Scientist: The target is the Peptidase inhibitor I78 family protein from unclassified Novosphingobium, with this sequence: MQAQAAAPADTCSLTLTARFVGARAVPQVRGTVHQVARPHPVRWIAPGQAITLDQNPERLNVIVDETGRIAVMRCG
The binder is an 83-residue minibinder, and the starting design, our first baseline, reads: ESSEKALRAFLIMIDAFIELLEFMEDLDESGISSETKKRLKRLALKMFNYAFDIAKSEMPEEERESFEDFYNNMIRFIREEMQ

Folding the sequences together gives this model.
């Protein structure tokens, strides 16, 4: 398997948006995450929310924990 | 290189933005007077604006317009809190 490029593709703006991990998901943070993620779609996932299994590498998934803070961000 | 320098400036401002929002929320929860909260929020925003001006002056010229657009949107979200 040589097609494993060493440079990971940031297909959903993770380089900038991952800085928001740990921040409270208040409206100002949500708005800025959307701006930074443009033109990529953003999916906000609440605690316990069912998630479709479809894969969209250009979509930013933002997982909010039960304390209201951003816990995980990933493309998918 | 200039793209790496631009990226670093964006990341610094995102970190500063998050800290500013946390500070404003801490003030809202602090129990201090409404007038004192307003003054401290205004001061914090002025310092944030100054940091942006410095970061912009270090930004490569070809990146300054997008950096300024980014900043203006962050300021719009913050000004809702200040009002």
């Amino acid at each position: 398997m040589q097609a494993q490029a060493a440079a990971p593709a940031d297909t959903c703006s993770l380089t900038l948006t991952a800085r928001f991990v740990g921040a409270r998901a208040v409206p100002q943070v949500r708005g800025t995450v959307h701006q930074v993620a443009r033109p990529h779609p953003v999916r906000w996932i609440a605690p316990g929310q069912a998630i479709t299994l479809d894969q969209n590498p250009e979509r930013l998934n933002v997982i909010v924990d039960e304390t209201g803070r951003i816990a995980v961000m990933r493309c998918g | 290189e200039s793209s790496e320098k631009a990226l670093r400036a964006f990341l610094i401002m995102i970190d500063a933005f998050i800290e500013l929002l946390e500070f404003m929320e801490d003030l809202d929860e602090s129990g201090i007077s409404s007038e004192t909260k307003k003054r401290l929020k205004r001061l914090a925003l002025k310092m944030f604006n100054y940091a942006f001006d410095i970061a912009k002056s270090e930004m490569p010229e070809e990146e300054r317009e997008s950096f300024e657009d980014f900043y203006n949107n962050m300021i719009r979200f913050i000004r809702e809190e200040m009002q």
The structures are predicted, and the binding outcomes are computed from them rather than measured. The first mutant carries L11R, F17H and E22D, all on the binder's helix 1. How does it fare?

Colleague: It is less likely to bind, by the model, so the baseline stays. In the baseline, Leu11 packs on the target's Leu16 and Arg19, Phe17 covers Phe20, Gln28 and Thr32, and Glu22 forms a salt bridge with Arg69. The mutant has no pose reliable enough to show replacement contacts. L11R probably hurts by bringing a positive charge towards the target's Arg19, though the three mutations can't be separated.

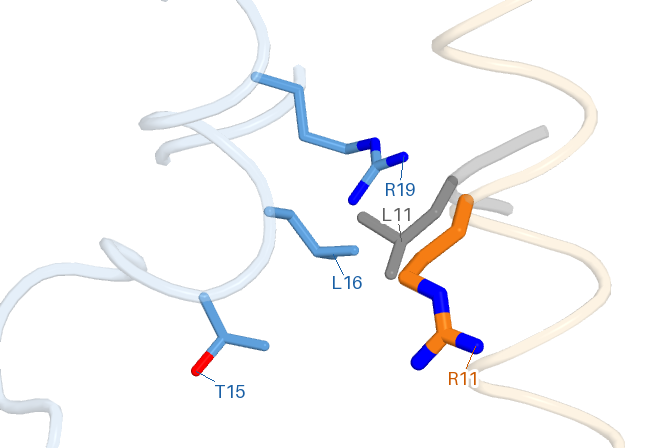
Close-up of L11R, with the old side chain gray, the new one orange and the target's Thr15, Leu16 and Arg19 blue. Only one of the repeated predictions is pictured each time, with dashes for its possible hydrogen bonds; the description keeps to bonds found in a majority of the models.

Scientist: Next, helix 3 of the binder, with N73D and F77A together. What happens?

Colleague: This mutant is also predicted to destabilize the complex, and the baseline is unchanged. Asn73 rests against the target's Gln35, while Phe77 packs on Gln28, Gly31 and Thr32. Again the new contacts can't be read with confidence. Alanine is much smaller than phenylalanine, so lost surface is a plausible reason, but N73D may share the blame.

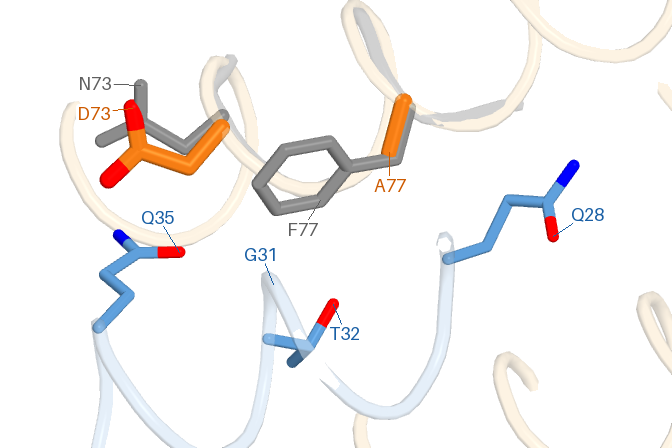
F77A and N73D laid onto the earlier design's pose, near the target's Gln28, Gly31, Thr32 and Gln35.

Scientist: What about I18E on helix 1 with M74G on helix 3?

Colleague: Less likely to bind, by the model; we keep the baseline. Ile18 packs on the target's Phe20, and Met74 only grazes Thr32. The mutant's placement is too uncertain to say what either new residue touches. A charged glutamate is likely a poor partner for an aromatic ring, which may explain part of the loss.

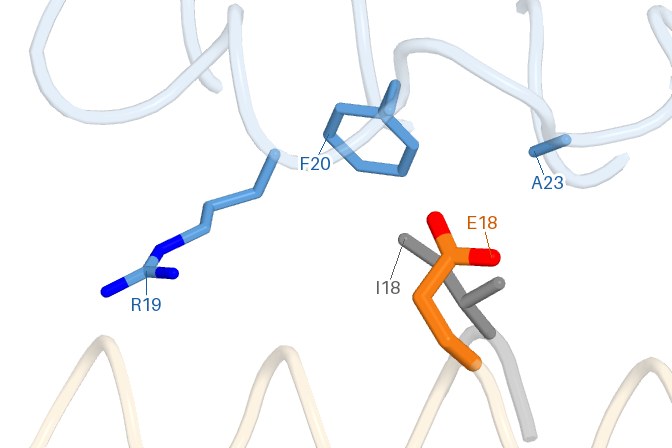
I18E laid onto the earlier design's pose, with the target's Arg19, Phe20 and Ala23.

Scientist: Then keep position 18 uncharged: I18Y, paired with E25D. Does that work?

Colleague: No, the complex is again predicted to be destabilized, and the baseline holds. Ile18 has the same Phe20 contact to lose, and Glu25 both packs on the target's Arg24 and pairs with its charge. Aspartate keeps that charge on a shorter side chain, while tyrosine is bulkier than isoleucine. Size could matter at either site, but without a dependable pose that is only a guess.

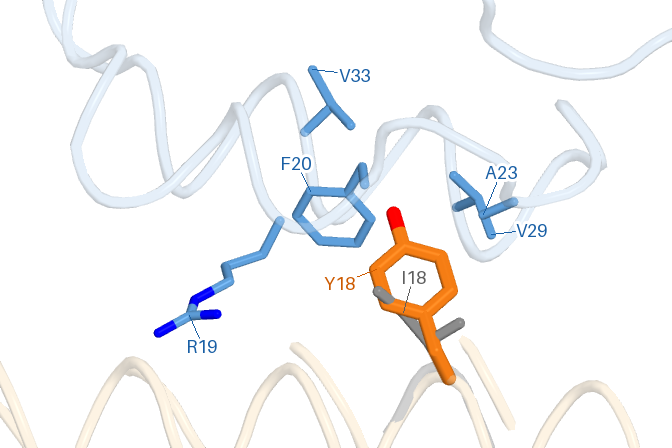
I18Y laid onto the earlier design's pose, with the target's Arg19, Phe20, Ala23, Val29 and Val33.

Scientist: Suppose both positions turn greasy: E25L on helix 1 and N73I on helix 3.

Colleague: That mutant is far more likely to bind, by the model, and becomes the new baseline. Leu25 gives up the salt bridge with the target's Arg24 but packs on both Arg24 and Val26; Ile73 still packs on Gln35. Nearby, Glu22 gains hydrogen bonds with Arg24's backbone, and Ile18 now reaches Arg19, though Phe17 loses Gln28. A nonpolar side chain probably suits Val26 better, but the gain belongs to the pair.

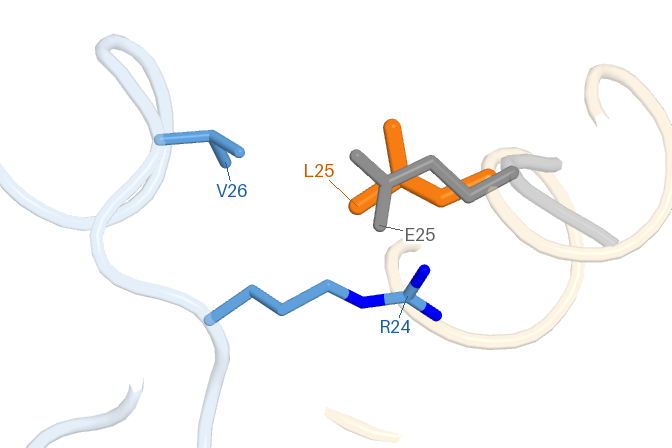
Close-up of E25L beside the target's Arg24 and Val26.

Scientist: From that baseline, how do two tyrosines on helix 1 do, I14Y and E22Y?

Colleague: Far less likely to bind, by the model, so neither is kept. Ile14 packs on the target's Leu16, Arg19, Phe20 and Val36. Glu22 forms salt bridges with Arg24 and Arg69, plus hydrogen bonds with Arg24's backbone. What the tyrosines do instead can't be told from so uncertain a pose. Tyrosine lacks glutamate's negative charge, a likely cost beside two arginines.

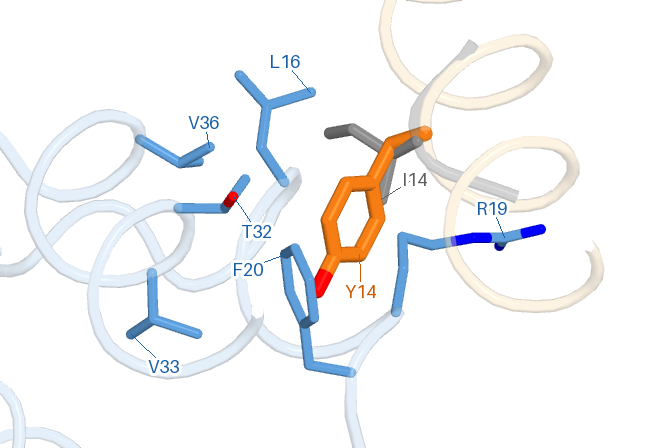
I14Y laid onto the earlier design's pose, with the target's Leu16, Arg19, Phe20, Thr32, Val33 and Val36.

Scientist: Now two leucines on helix 3: F70L and I75L.

Colleague: The mutant is predicted to stabilize the complex, and it becomes the baseline. Leu70 still packs on the target's Val36, as Phe70 did, and position 75 has no steady target contact before or after. Elsewhere, Phe10 gains Leu16, Phe17 regains Gln28 and Met74 settles on Thr32. Leucine evidently keeps the nonpolar contact with Val36, but the contacts don't show which mutation brings the gain.

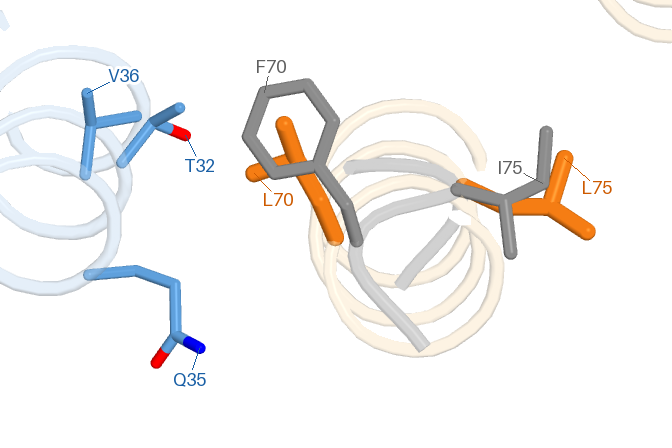
Close-up of F70L and I75L near the target's Thr32, Gln35 and Val36.

Scientist: And polar replacements, F17N on helix 1 with L70E on helix 3?

Colleague: Far less likely to bind, by the model; the baseline keeps Phe17 and Leu70. Asn17 has only a slight touch on the target's Thr32, where Phe17 packs on Phe20, Gln28 and Thr32. Glu70 trades packing on Val36 for a hydrogen bond to Gln35. The likely cause is the loss of nonpolar surface, at one site or both.

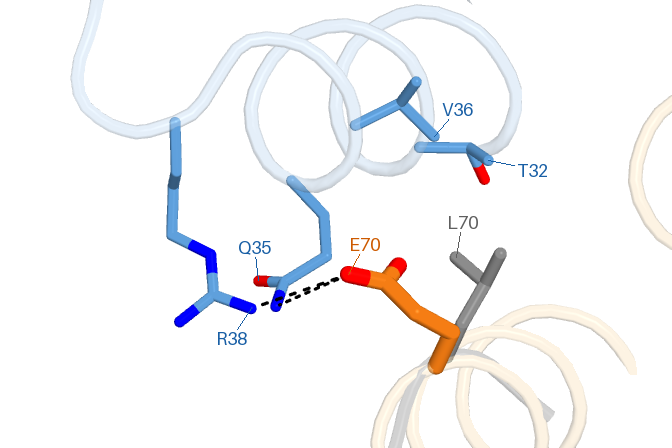
Close-up of L70E with the target's Thr32, Gln35, Val36 and Arg38.

Scientist: What if three residues change at once: F10K on helix 1, with F77G and E81N on helix 3?

Colleague: More likely to bind, by the model, and all three enter the baseline. The contacts don't explain it. Lys10 still packs on the target's Leu16, but Gly77 keeps only a faint touch on Gln28 where Phe77 packed on Gln28 and Gly31. Asn81 loses Glu81's hydrogen bond to Gln28, and Leu21 no longer packs there. At least in this combination, the large ring at 77 is dispensable.

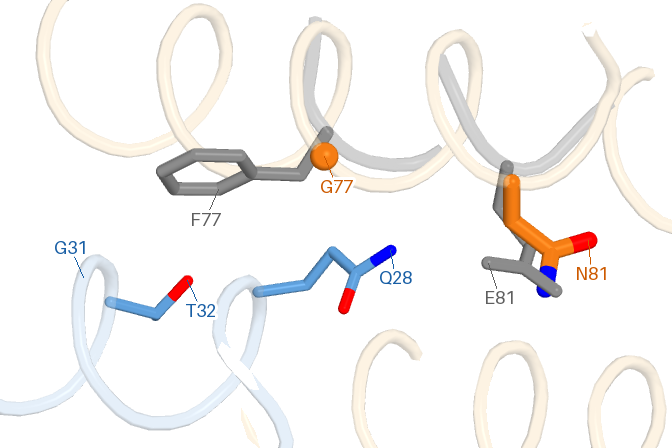
Close-up of F77G and E81N near the target's Gln28, Gly31 and Thr32.

Scientist: Take that baseline and add I18L, E22P and N81Q. Better or worse?

Colleague: Worse: the complex is predicted to be destabilized, and the baseline stands. Leu18 keeps Ile18's packing on the target's Arg19 and Phe20, and Gln81 touches Gln28 as lightly as Asn81 did. Pro22 retains one backbone hydrogen bond to Arg24 but loses the salt bridges with Arg24 and Arg69. That lost charge is the clearest candidate, though the mutations came together.

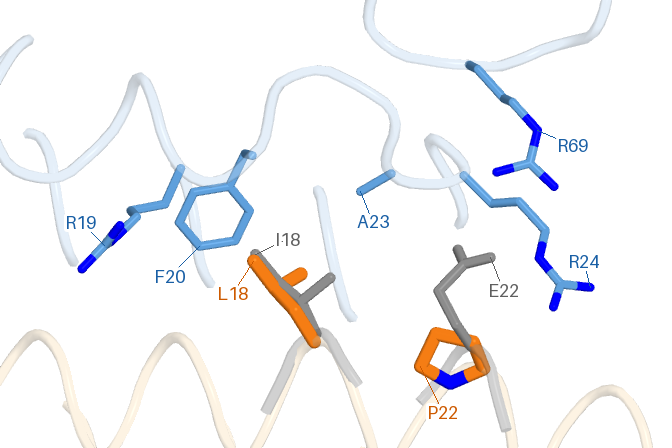
Close-up of I18L and E22P with the target's Arg19, Phe20, Ala23, Arg24 and Arg69.

Scientist: Could other charge changes on helix 1 help, D15I and E22K?

Colleague: They make binding far less likely, by the model, and are dropped. Asp15 forms a salt bridge with the target's Arg19, which isoleucine can't do. Glu22 pairs with Arg24 and Arg69, where lysine would set positive against positive. Those charge losses probably drive the result, although no trustworthy pose shows the new contacts.

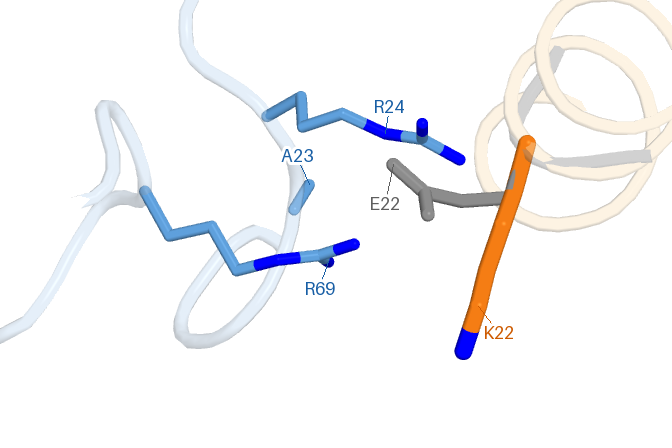
E22K laid onto the earlier design's pose, with the target's Ala23, Arg24 and Arg69.

Scientist: How about a larger ring, L11W, along with M74Q?

Colleague: Far less likely to bind, by the model, so the baseline is unchanged. Yet Trp11 appears to gain: it packs on the target's Thr15, Leu16 and Arg19 and hydrogen-bonds to Thr15's backbone. Gln74 barely meets Thr32, where Met74 packs, and Ile18 loses Arg19. Tryptophan's bulk may disturb the fit, but the contacts don't settle it.

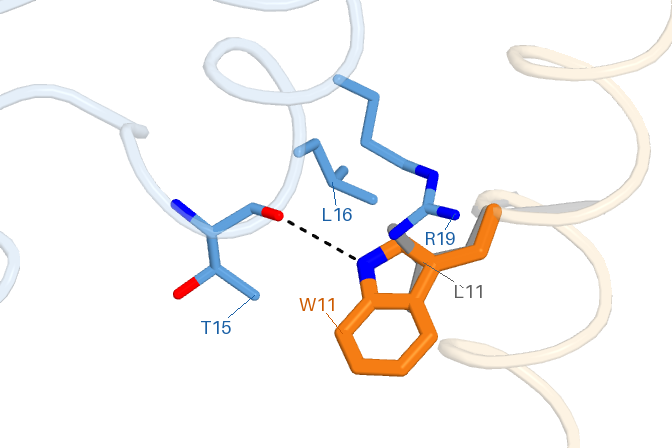
Close-up of L11W beside the target's Thr15, Leu16 and Arg19.

Scientist: Then a gentler mutant: L21M on helix 1 and D53K on helix 2.

Colleague: It is about as likely to bind as before, by the model, and the baseline is kept. Leu21 lightly touches the target's Val26, Gln28 and Val29; Met21 packs on Gln28 and Val29. Phe17, however, loses Gln28, which may offset that. Residue 53 has no steady target contact either way.

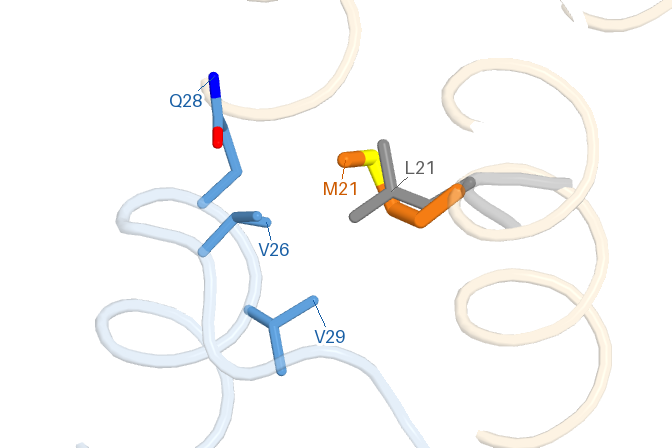
Close-up of L21M near the target's Val26, Gln28 and Val29.

Scientist: Next come D15E, which keeps the charge, and L25W, which enlarges the nonpolar group.

Colleague: The mutant is less likely to bind, by the model; Asp15 and Leu25 stay. Glu15 keeps the salt bridge with the target's Arg19 and packs on it too, and Trp25 still packs on Arg24 and Val26. But Glu22 loses its hydrogen bonds with Arg24's backbone, and Ile18 loses Arg19. Tryptophan's size may be what shifts these neighbours, though D15E could contribute.

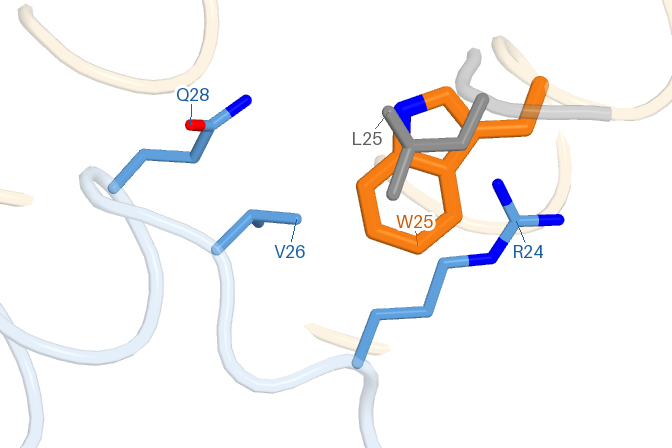
Close-up of L25W with the target's Arg24, Val26 and Gln28.

Scientist: Three nonpolar swaps on helix 1 now: I14V, F17M and I18L.

Colleague: Together they are predicted to destabilize the complex strongly, and none is kept. Val14 loses the target's Leu16 and Val36, keeping Arg19 and Phe20. Met17 holds Phe20 but not Gln28 or Thr32, while Leu18 keeps both of Ile18's contacts. Valine is smaller than isoleucine and methionine has no ring, so poorer filling at 14 and 17 is a reasonable inference.

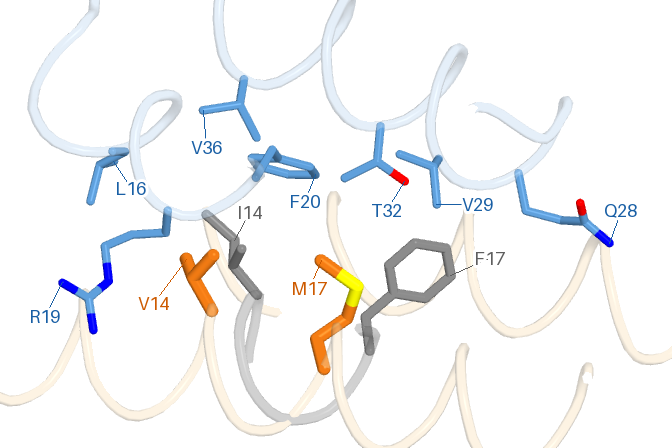
Close-up of I14V and F17M with the target's Leu16, Arg19, Phe20, Gln28, Val29, Thr32 and Val36.

Scientist: Does L7F help near the start of helix 1, combined with M74L?

Colleague: It doesn't; the mutant is less likely to bind, by the model, and the baseline remains. Phe7 packs on the target's Thr15 and Leu16 just as Leu7 does. Leu74 only skims Thr32, and contacts slip elsewhere: Lys10 from Leu16, Ile14 from Val36, Phe17 from Gln28. Phenylalanine's extra bulk might cause some of that, but M74L is an equal suspect.

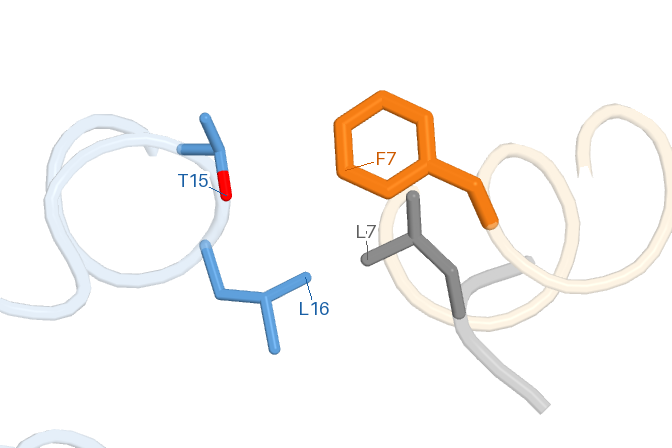
Close-up of L7F beside the target's Thr15 and Leu16.

Scientist: What of E22P again, this time with L25F?

Colleague: Far less likely to bind, by the model, and the baseline is retained. Pro22 has no steady target contact, so the salt bridges and hydrogen bonds are gone. Phe25 packs on the target's Val26 but not Arg24, and the binder's Asp26 and Glu29 lose their salt bridges with Arg24. Losing Glu22's charge probably matters, with L25F's share unknown.

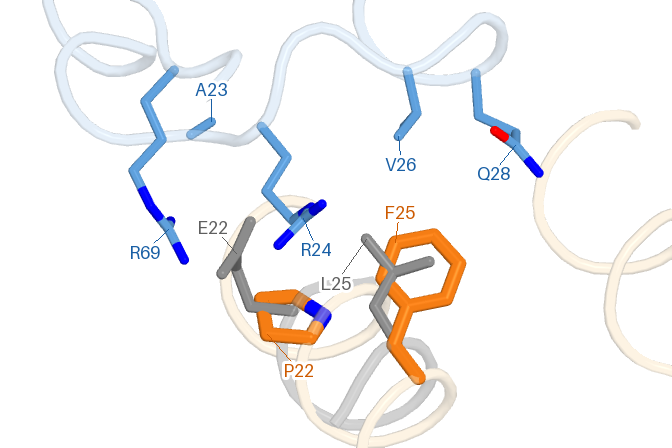
Close-up of L25F and E22P near the target's Ala23, Arg24, Val26, Gln28 and Arg69.

Scientist: And E22P with a smaller change at 25, L25I?

Colleague: The complex is again predicted to be strongly destabilized, so Glu22 and Leu25 stay in the baseline. Pro22 again makes no steady contact. Ile25 barely reaches the target's Arg24 and no longer packs on Val26, and Glu29's salt bridge with Arg24 disappears. The missing charge at 22 remains the likeliest common factor.

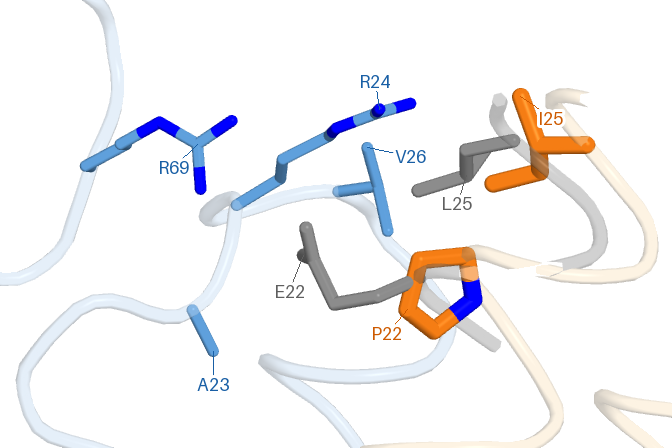
Close-up of E22P and L25I near the target's Ala23, Arg24, Val26 and Arg69.

Scientist: Finally, I14L on helix 1 with L70E on helix 3?

Colleague: Far less likely to bind, by the model, and the baseline stands. Leu14 keeps the target's Leu16, Phe20 and Val36 but loses Arg19. Glu70 has no steady contact, whereas Leu70 lightly touches Thr32, Gln35 and Val36. A charge in place of a nonpolar group near Val36 is a plausible cause, but I14L may add to it.

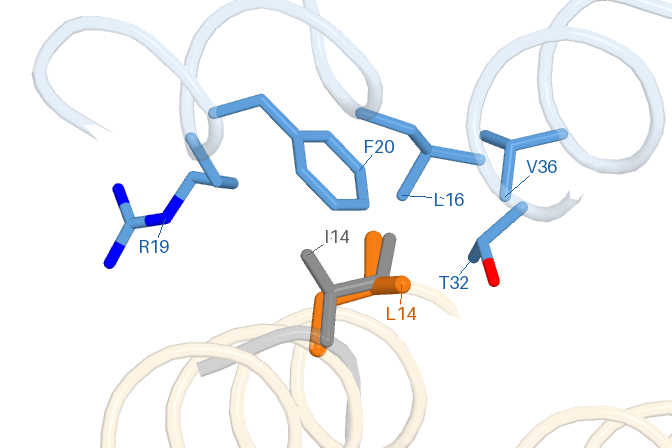
Close-up of I14L with the target's Leu16, Arg19, Phe20, Thr32 and Val36.

Scientist: So which design is best overall?

Colleague: The baseline that came out of the F10K, F77G and E81N mutant. It also carries E25L, N73I, F70L and I75L, and is far more likely to bind than the start, by the model. Its sequence is: ESSEKALRAKLIMIDAFIELLEFMLDLDESGISSETKKRLKRLALKMFNYAFDIAKSEMPEEERESFEDLYNIMLRGIRENMQ

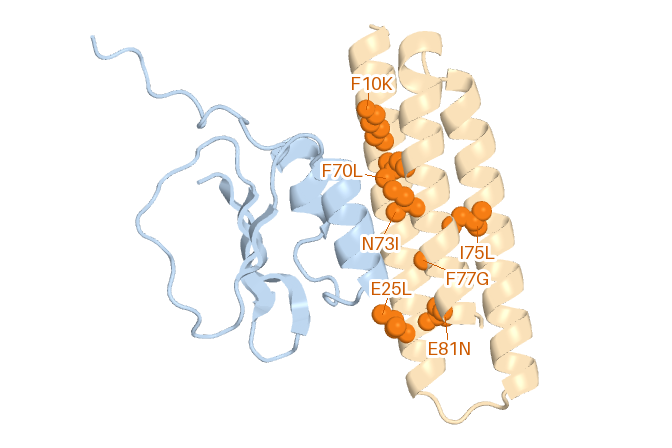
The whole final complex, target pale blue and binder pale orange, with side chains that differ from the start as orange spheres.

Scientist: What does this target want from a binder?

Colleague: The predictions favor a helix 1 with a nonpolar face and well-placed negative charges. Leu7, Leu11, Ile14, Phe17 and Ile18 cover the target's Thr15, Leu16, Arg19, Phe20, Gln28, Thr32 and Val36. Every replacement tried at these five came in a mutant that fared worse, even some that kept their contacts, so close fit seems to matter as well as greasiness.

Scientist: And the charges?

Colleague: Asp15 faces Arg19, and Glu22 faces Arg24 and Arg69, with Asp26 and Glu29 also pairing with Arg24. Aspartate, tyrosine, lysine and proline at 22 all appear in losing mutants, so glutamate is favored there. At 25, leucine is favored over the starting glutamate; tryptophan, phenylalanine and isoleucine came in losing mutants.

Scientist: Does helix 3 matter as much?

Colleague: It plays a supporting part. Leucine at 70, isoleucine at 73 and methionine at 74 are favored beside Val36, Gln35 and Thr32, and the predictions advise against glutamate at 70. Position 77 is unsettled: alanine sits in a losing mutant, glycine in a winning one. Since most mutations came in groups, these are leanings to test one at a time, not rules.